# Minibinder design review: a Micromonospora LiaF-like protein

The target is the cell wall-active antibiotics response LiaF-like C-terminal domain-containing protein from Micromonospora.

Target sequence, possibly a single domain: MRTAPLAGRQAGTFVLADGLSSFDLRVADLGDDLYRISSPAGSGVAARPTVQGETVRLGLVETGASGTRAVRVLLNERVAWRLQLVGGVSGQVLDLTRARLLGVELAGGSTRTDLVLPAVSGGTMTVRLTGGTSQLDIRVPGTPPVRVRAGAGAGSVVVRDERWDGVAAGAVLGTPEWDRATDRIYLDMVAGAGAVTVSSSTR

Starting binder: SRREKVEKIIKEYEKAREEAKKKGESGAFEVELPERDFILLLTLLPKKGVYVKYLAAELEDGRAKVKLQFR

Predicted complex (target, then binder):
């Protein structure tokens, strides 16, 4: 378990710098800890986070063990977070339900990303996909309008009850309600995806 | 080196994609590699701007069986 003091921080940037087979990130009440980072026993990697100012950079070291290369991260919910996931990750779960979220960039390639967003309030919530993926599943409370820019195209995009297949590079998907909405989602897909879903998390 | 090995795999993928494109065909490129190399592949593909429609992988015993699809 790796920790660092909250030290009065109000905002932070979390950077995943190295690659994993399994990455789990959640936001929780951590008291005076800025983060809590661990790997399961026998993992092939161990966390070596560094903190410089408001930036938490997660690097990894080899352990020599043969287990799944996995890391779990808890971030303090009292901090407003920007996430930059640069390392490639086969499967990742990003549960940001409790986050004060400034933005998310998925820069590493992935097979599957499950992303749960907090409720959108006070503006545009941007999710940026710059690394390619097979599947990106996004869940968000309510039904905020969603605009999708498919810069490199997509196999399919599903937003609640709307579906687009064979999405061409450069397509912009969404409804006119987005332009006048106070609370909205912008999914900026610079890289391609096989399948993208955006659904409601309030079942 | 591991990086050089993965970069060679990327070049082989790009060659297969270009050959299929010339014929107007869709297709897939398949490779098996150690898990560490697969994770590096996932890191390097977007940095090099290499298009992949999607990928699938089966991970077992520290190895990945990977399928990279192109149109």
């Amino acid at each position: 378990m790796r920790t660092a003091p909250l030290a009065g921080r109000q905002a932070g940037t979390f950077v995943l710098a190295d690659g994993l087979s399994s990455f789990d990130l959640r936001v929780a009440d951590l008291g005076d800890d800025l983060y809590r980072i661990s790997s399961p026993a026998g993992s092939g990697v161990a966390a070596r986070p560094t903190v410089q100012g408001e930036t938490v950079r997660l690097g990894l070291v080899e352990t020599g063990a043969s287990g799944t290369r996995a890391v779990r991260v808890l971030l303090n919910e009292r901090v407003a977070w920007r996430l930059q996931l640069v390392g490639g990750v086969s499967g990742q779960v990003l549960d940001l339900t409790r986050a004060r979220l400034l933005g998310v960039e998925l820069a590493g390639g992935s097979t599957r990303t499950d992303l749960v967003l907090p409720a959108v309030s006070g503006g545009t919530m941007t999710v940026r996909l710059t690394g390619g993926t097979s599947q990106l599943d996004i869940r968000v409370p309510g039904t905020p309008p969603v605009r999708v820019r498919a810069g490199a195209g997509a196999g399919s995009v599903v937003v609640r009850d709307e579906r687009w297949d064979g999405v061409a590079a450069g397509a912009v998907l969404g409804t006119p309600e987005w332009d006048r909405a106070t609370d909205r989602i912008y999914l900026d897909m610079v890289a391609g995806a096989g399948a993208v879903t955006v659904s409601s998390s309030t079942r | 080196s591991r990086r050089e090995k993965v970069e060679k795999i990327i070049k082989e993928y790009e060659k297969a994609r270009e050959e299929a494109k010339k014929k107007g065909e869709s297709g897939a490129f398949e490779v098996e590699l150690p898990e560490r190399d697969f994770i590096l592949l996932l890191t390097l593909l977007p940095k090099k701007g290499v298009y992949v429609k999607y990928l699938a992988a089966e991970l077992e015993d520290g190895r990945a069986k990977v399928k990279l699809q192109f149109r």

Every structure and outcome here comes from computation, and none from measurement.

## Step 1: E35D, I39M, L42Y

With E35D, I39M and L42Y in its second helix, the binder is predicted to bind far more weakly. Originally, Glu35 hydrogen-bonds to target Ser21, Ile39 rests against target Gly19, Leu20 and Ser21, and Leu42 lies across the target loops around Gly88 and Gly109. The variant has no reliable placement. A shorter acid and a bulky ring may both fit poorly, but their effects cannot be separated. The starting design remains the template, the best design so far, on which the next step builds.

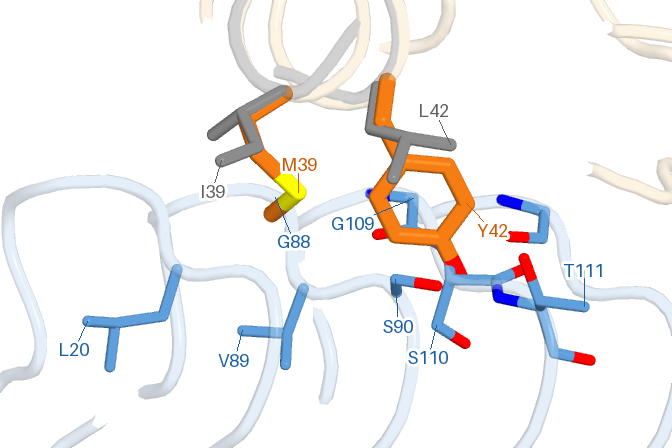
L42Y and I39M overlaid on the earlier pose, with old side chains gray, new ones orange, and target residues, including Leu20, Gly88 and Gly109, blue. In every panel, a dashed line is a polar contact in that particular model; the text follows the consensus of the predictions, so the two can differ.

## Step 2: F38I, I39R, Y51F

Computed binding drops sharply with F38I, I39R and Y51F. In the template, helix residue Phe38 only grazes target Ser90 and Thr111, and loop residue Tyr51 grazes target Ala152. The model cannot place the variant with confidence. Ile39 has the most packing to lose, which makes the long, charged arginine a plausible cause.

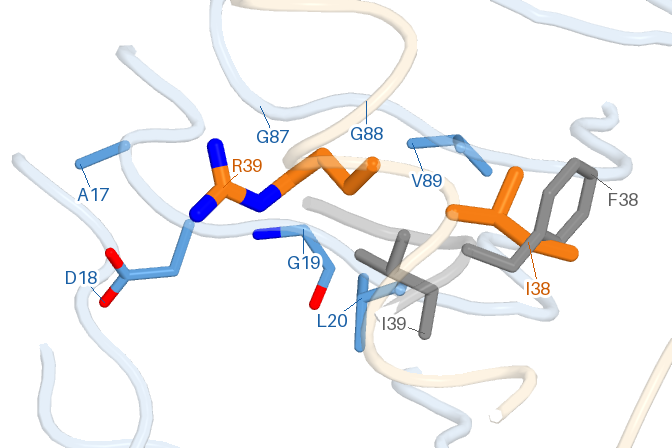
I39R and F38I overlaid on the earlier pose, near target Gly19, Leu20 and Gly88.

## Step 3: E35Q

E35Q alone scores below the template. Glutamine could in principle keep the hydrogen bond from binder Glu35 to target Ser21, yet no dependable complex emerges. Since the two side chains are similar in size, the negative charge may matter here.

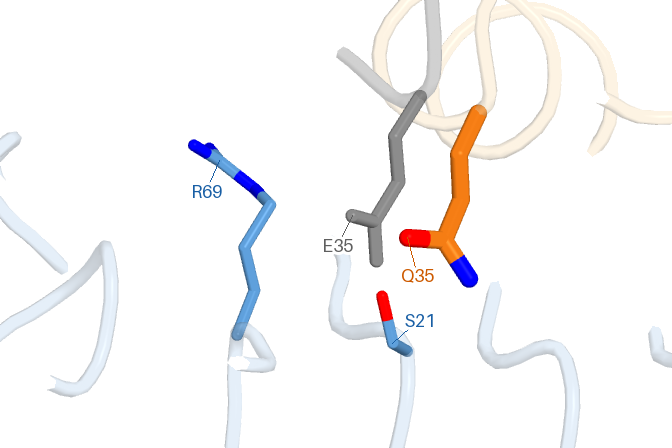
E35Q beside target Ser21 and Arg69.

## Step 4: A28S, Y54L, L55Y

The strand substitutions A28S, Y54L and L55Y give a design that is predicted to bind more tightly. On the binder's second strand, Tyr54 leans on target Gly194, whereas Leu54 meets target Gly132 and hydrogen-bonds through its backbone to target Ser134. Binder position 55 gives up its packing on target Thr111 and its bond to Ser134, while binder Tyr51 gains contact with target Thr130. Residue 28, in the first strand, has no lasting target contact in either form.

The smaller side chain at 54 may let the strand lie closer, although no substitution is tested alone. All three carry forward in the new template.

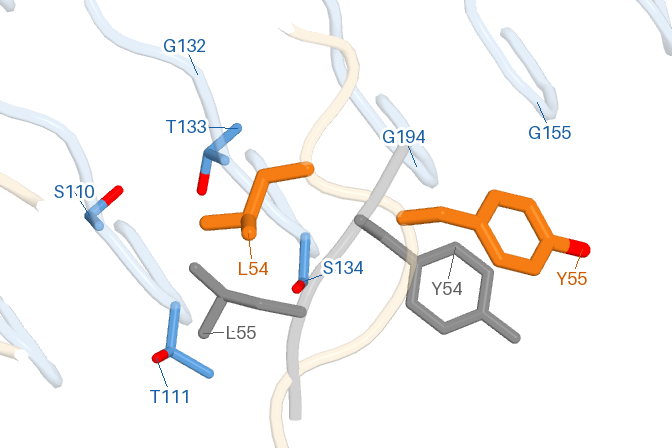
Y54L and L55Y with target Thr111, Gly132, Ser134 and Gly194.

## Step 5: K47E, L54Q

The pair K47E and L54Q underperforms in silico. Binder Gln54 trades leucine's contacts with target Gly132 and Ser134 for packing and a hydrogen bond at target Gly194. Binder Tyr55 picks up Gly132, but Tyr51 loses target Thr130, and helix position 47 loses its faint contact with target Val86. The new polar contact apparently does not make up for the lost backbone pairing.

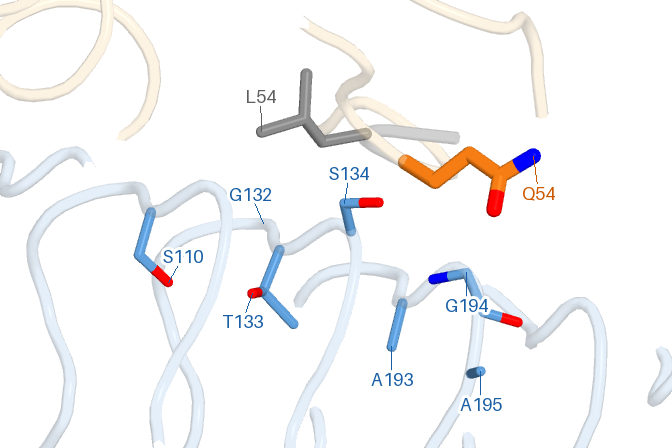
L54Q among target Gly132, Ser134 and Gly194.

## Step 6: I39Y

By the model, I39Y makes the design far less likely to bind. Binder Ile39 fits against the target loop from Gly19 to Ser21, and with tyrosine there is no trustworthy bound arrangement. This single substitution shows that the position is sensitive, probably because the loop leaves too little room for an aromatic ring.

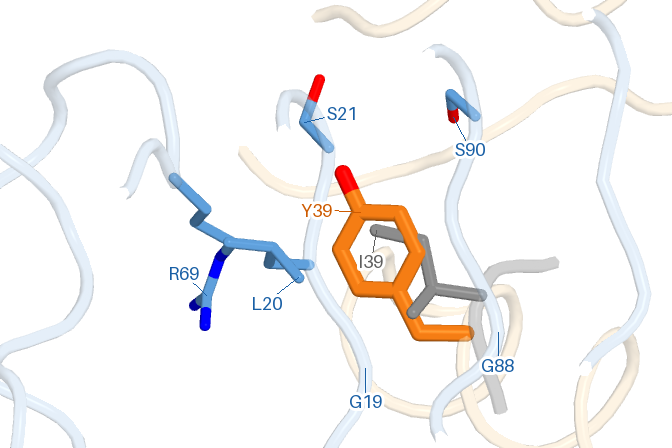
I39Y near target Gly19, Leu20 and Ser21.

## Step 7: R36S, T43Q, L54F

Computed binding goes down with R36S, T43Q and L54F. On the binder's helix, Ser36 loses arginine's salt bridge to target Glu62 and most of its contact with target Arg69, though it also removes a close approach of like charges. Gln43 hydrogen-bonds to the target backbone at Ala17 and Gly19 instead of Gly88. On the strand, Phe54 merely brushes target Thr133 and Gly194, without leucine's backbone bonds. The lost salt bridge and the lost pairing are both reasonable explanations.

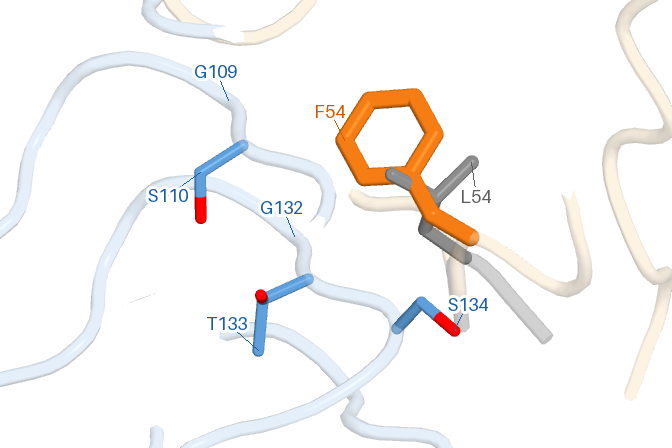
L54F with target Gly132, Thr133 and Ser134.

## Step 8: I39K, Y51E, Y55K

A variant carrying I39K, Y51E and Y55K scores far below the template, and its position on the target is unresolved. Charges replace both binder Ile39 and binder Tyr51, which in the template lies against target Thr130, Val190 and Ala191. Burying either charge would probably be costly. Binder Tyr55, only lightly touching target Ser134, has less to lose.

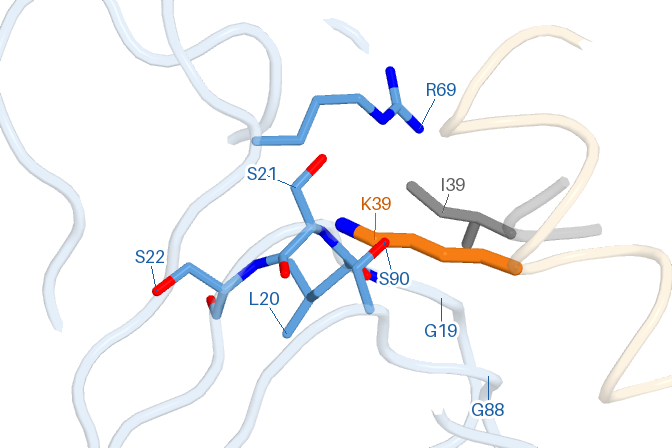
I39K overlaid on the earlier pose, near target Gly19, Leu20, Ser21 and Arg69.

## Step 9: I39E, T43H

Much weaker binding is predicted for I39E with T43H. The substitutions replace the binder's nonpolar contact around target Leu20 and the threonine that hydrogen-bonds to the backbone of target Gly88. No credible complex results. An acid and a larger ring on successive helical turns may keep the helix from settling.

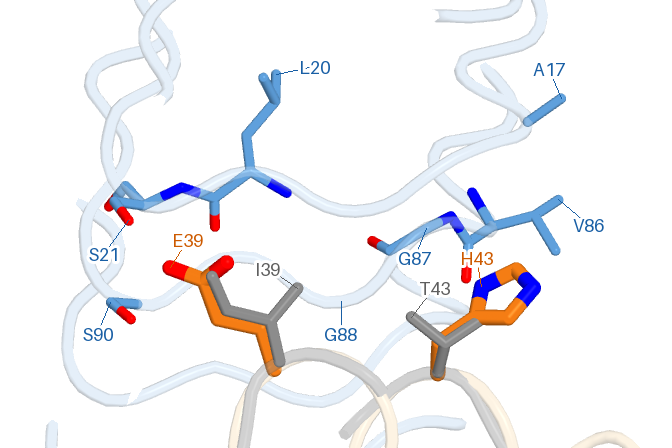
I39E and T43H overlaid on the earlier pose, with target Leu20, Ser21, Gly87 and Gly88.

## Step 10: E35Q, Y55N

Together, E35Q and Y55N lower computed binding. Binder Gln35 stays near target Ser21 but loses the hydrogen bond, while Asn55 skims target Ser134 much as tyrosine does. The binder shifts: its Tyr51 leaves target Thr130 and Ala191 for Gly132, and its Lys53 meets target Gly194. Since E35Q is also unfavorable alone, it probably contributes here.

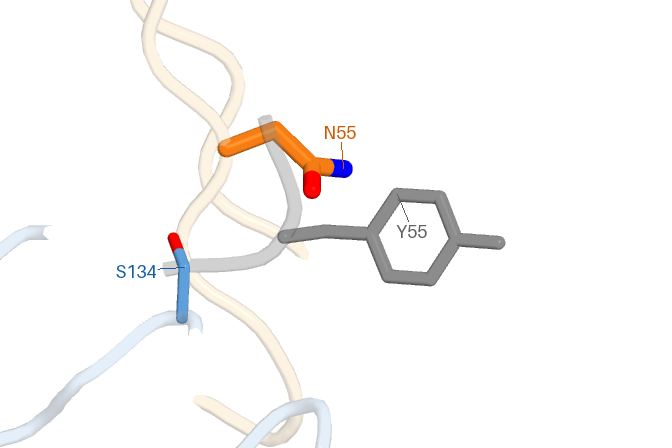
Y55N beside target Ser134, with the old binder overlaid on the new pose.

## Step 11: K53I

K53I, in the second strand, outperforms the template in silico. Binder Lys53 rests on target Ala154, whereas Ile53 makes only glancing contact with target Ala152, Gly192 and Ala193. These contacts do not explain the gain by themselves. A nonpolar, beta-branched residue may favor the strand and suit the uncharged patch better. The variant becomes the template.

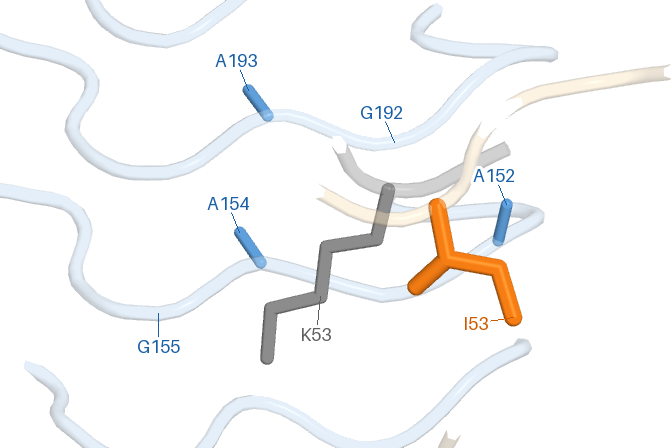
K53I among target Ala152, Ala154, Gly192 and Ala193.

## Step 12: L42N, L54Q, L59K

Computed binding falls steeply with L42N, L54Q and L59K. Binder Asn42 keeps the backbone bond to target Gly109 and adds a hydrogen bond to the backbone of target Val89, but loses leucine's packing on target Ser110. Binder positions 54 and 59, which in this template only graze target Gly194 and Ser90 respectively, disengage. Binder Phe38, Pro46 and Tyr51 also lose packing on target Thr111, Ala107 and Thr130. An added hydrogen bond seems a poor exchange for this broad loosening.

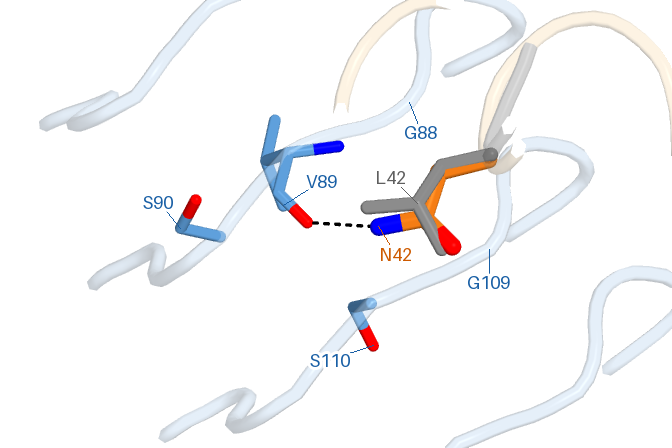
L42N with target Gly88, Val89, Gly109 and Ser110.

## Step 13: R36E, L42D, A56P

The model finds binding much less likely with R36E, L42D and A56P, and settles on no clear pose. Each substitution has a possible cost. Binder Glu36 turns the salt bridge with target Glu62 into a pairing of acids, and Asp42 brings a charge to where leucine covers target Gly88, Gly109 and Ser110. Proline constrains the binder loop where the Ala56 backbone hydrogen-bonds to target Ser134.

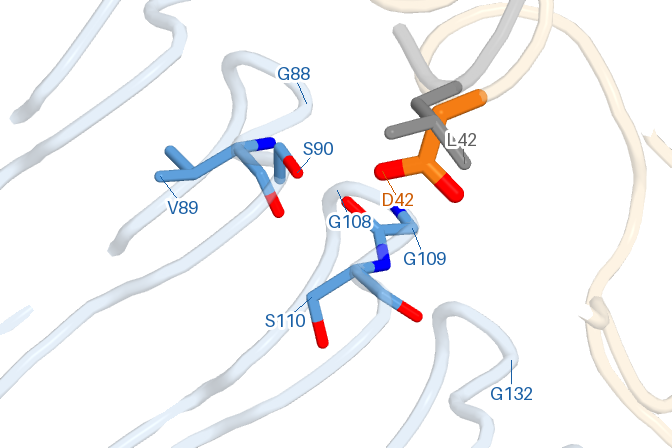
L42D overlaid on the earlier pose, near target Gly88, Gly109 and Ser110.

## Step 14: Y55K

Y55K leaves computed binding about level. Binder Lys55 keeps only a light touch on target Ser134 in place of a backbone hydrogen bond, and binder Phe38 and Tyr51 lose packing on target Thr111 and Thr130. These contacts appear dispensable here, so their loss in other variants should be read cautiously. The template keeps Tyr55.

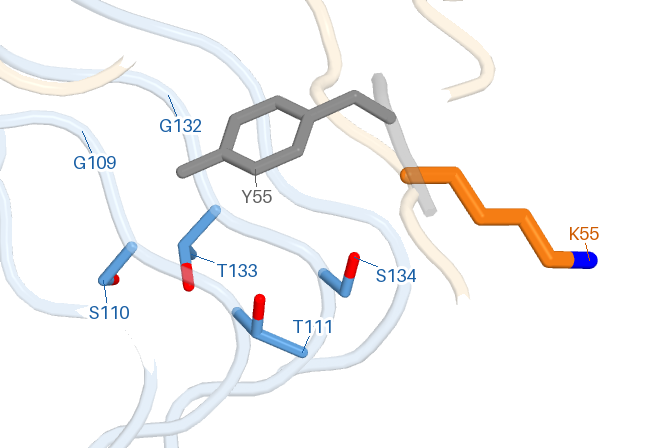
Y55K with target Thr111, Gly132, Thr133 and Ser134.

## Step 15: F38N, Y55H, L59W

The combination F38N, Y55H and L59W scores below the template. Binder Asn38 gives up phenylalanine's packing on target Thr111 and just reaches target Ser90. Neither His55 nor third-strand Trp59 holds a stable target contact. Binder Ile53 gains target Gly194, but Pro46 loses target Ala107, and Tyr51 loses target Thr130 and Val190. Thinner packing overall may account for the decline.

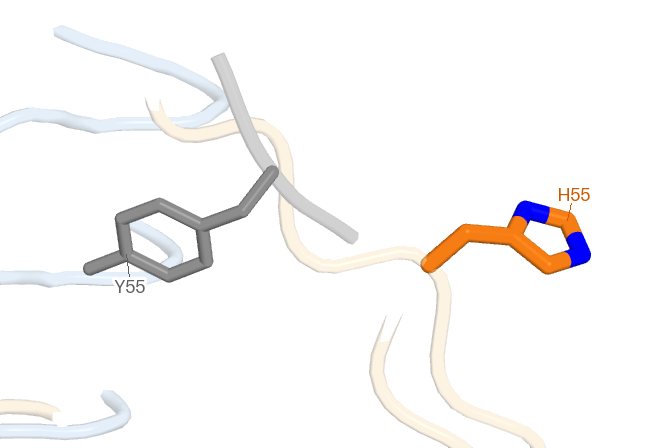
Y55H with the old binder overlaid on the new pose and no target residue close enough to draw.

## Step 16: I39V, L42M, L59F

With I39V, L42M and L59F, the design is predicted to bind far more weakly. Binder Val39 still meets target Gly19 and Leu20 but no longer reaches Ser21. Met42 holds target Gly109 while losing Gly88 and Ser110. Binder Phe59 and Tyr55 gain packing on target Ser90 and Gly109, as Phe38, Pro46 and Tyr51 lose some of theirs. All three substitutions remain hydrophobic, which suggests that exact shape matters too.

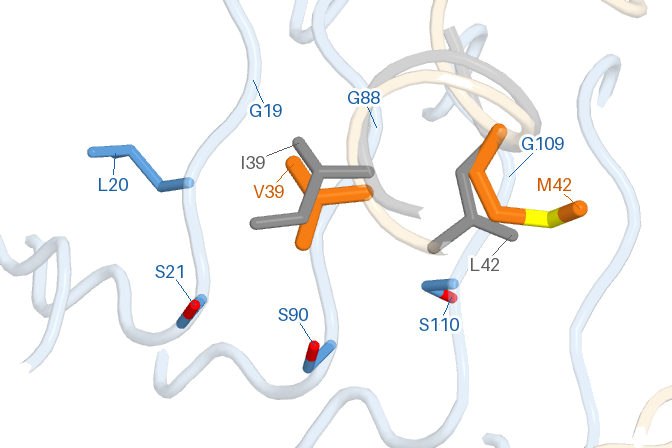
L42M and I39V with target Leu20, Ser21, Gly88, Gly109 and Ser110.

## Step 17: Y55L, V66A

Computed binding rises greatly with Y55L and V66A, and both are kept. Binder Leu55, the starting residue restored, only brushes target Gly194 and lacks tyrosine's backbone bond to target Ser134. Position 66, in the fourth strand, has no persistent target contact before or after.

The new contacts lie elsewhere. Binder Glu35 hydrogen-bonds to target Ser90, Ile53 settles against target Ala152, and Pro46 exchanges target Gly108 for Thr130, although Leu42 loses target Gly88. The benefit is probably indirect, through how the binder folds or sits, and cannot be assigned to either substitution.

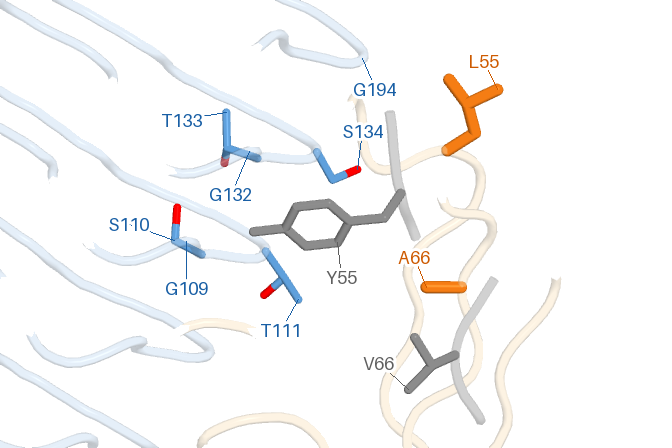
Y55L and V66A with target Thr111, Gly132, Ser134 and Gly194.

## The final design

The best design comes from step 17. It differs from the start by A28S, K53I, Y54L and V66A, has a confidently modelled interface, and is predicted to bind far more tightly.

Final sequence: SRREKVEKIIKEYEKAREEAKKKGESGSFEVELPERDFILLLTLLPKKGVYVILLAAELEDGRAKAKLQFR

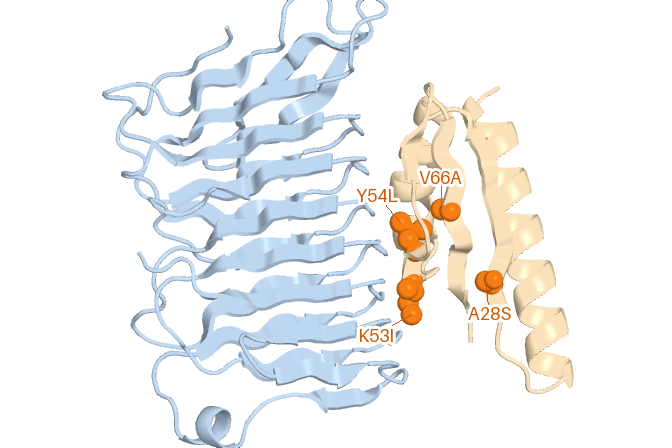
The whole final complex, with the target pale blue, the binder pale orange and side chains that differ from the start as orange spheres.

## What this target wants from a binder

The predictions favor a helix with branched aliphatic side chains fitted to the target's glycine-rich loops. Binder Ile39 covers target Gly19 to Ser21, and Leu42 covers target Gly109 and Ser110 with a backbone bond to Gly109. Every variant altering either position scores far lower, whether the replacement is aromatic, charged, polar or another aliphatic residue, although only I39Y is tested alone.

Around this pair, the model prefers binder Glu35 for hydrogen bonds to target Ser21 and Ser90, and even glutamine falls short there. Evidence from combined substitutions also supports keeping binder Arg36 opposite target Glu62 and Thr43 against the backbone of target Gly88. Binder Phe38 adds packing on target Thr111, and Pro46 on target Thr130 and Gly131.

The following loop and strand carry the rest of the interface. Binder Tyr51 lies on target Val190 and Ala191, Val52 pairs its backbone with target Gly192, and Ala57 meets target Thr111. Isoleucine is favored over lysine at 53, against target Ala152, Gly153, Gly192 and Ala193. Binder Leu54 runs along target Gly132 to Ser134 with a backbone bond to Thr133, and combinations placing glutamine or phenylalanine there underperform. Position 55 tolerates lysine, while the best prediction pairs Leu55 with Ala66. Above all, the predictions argue against adding charge or bulk at 39 and 42, or removing the charge at 35.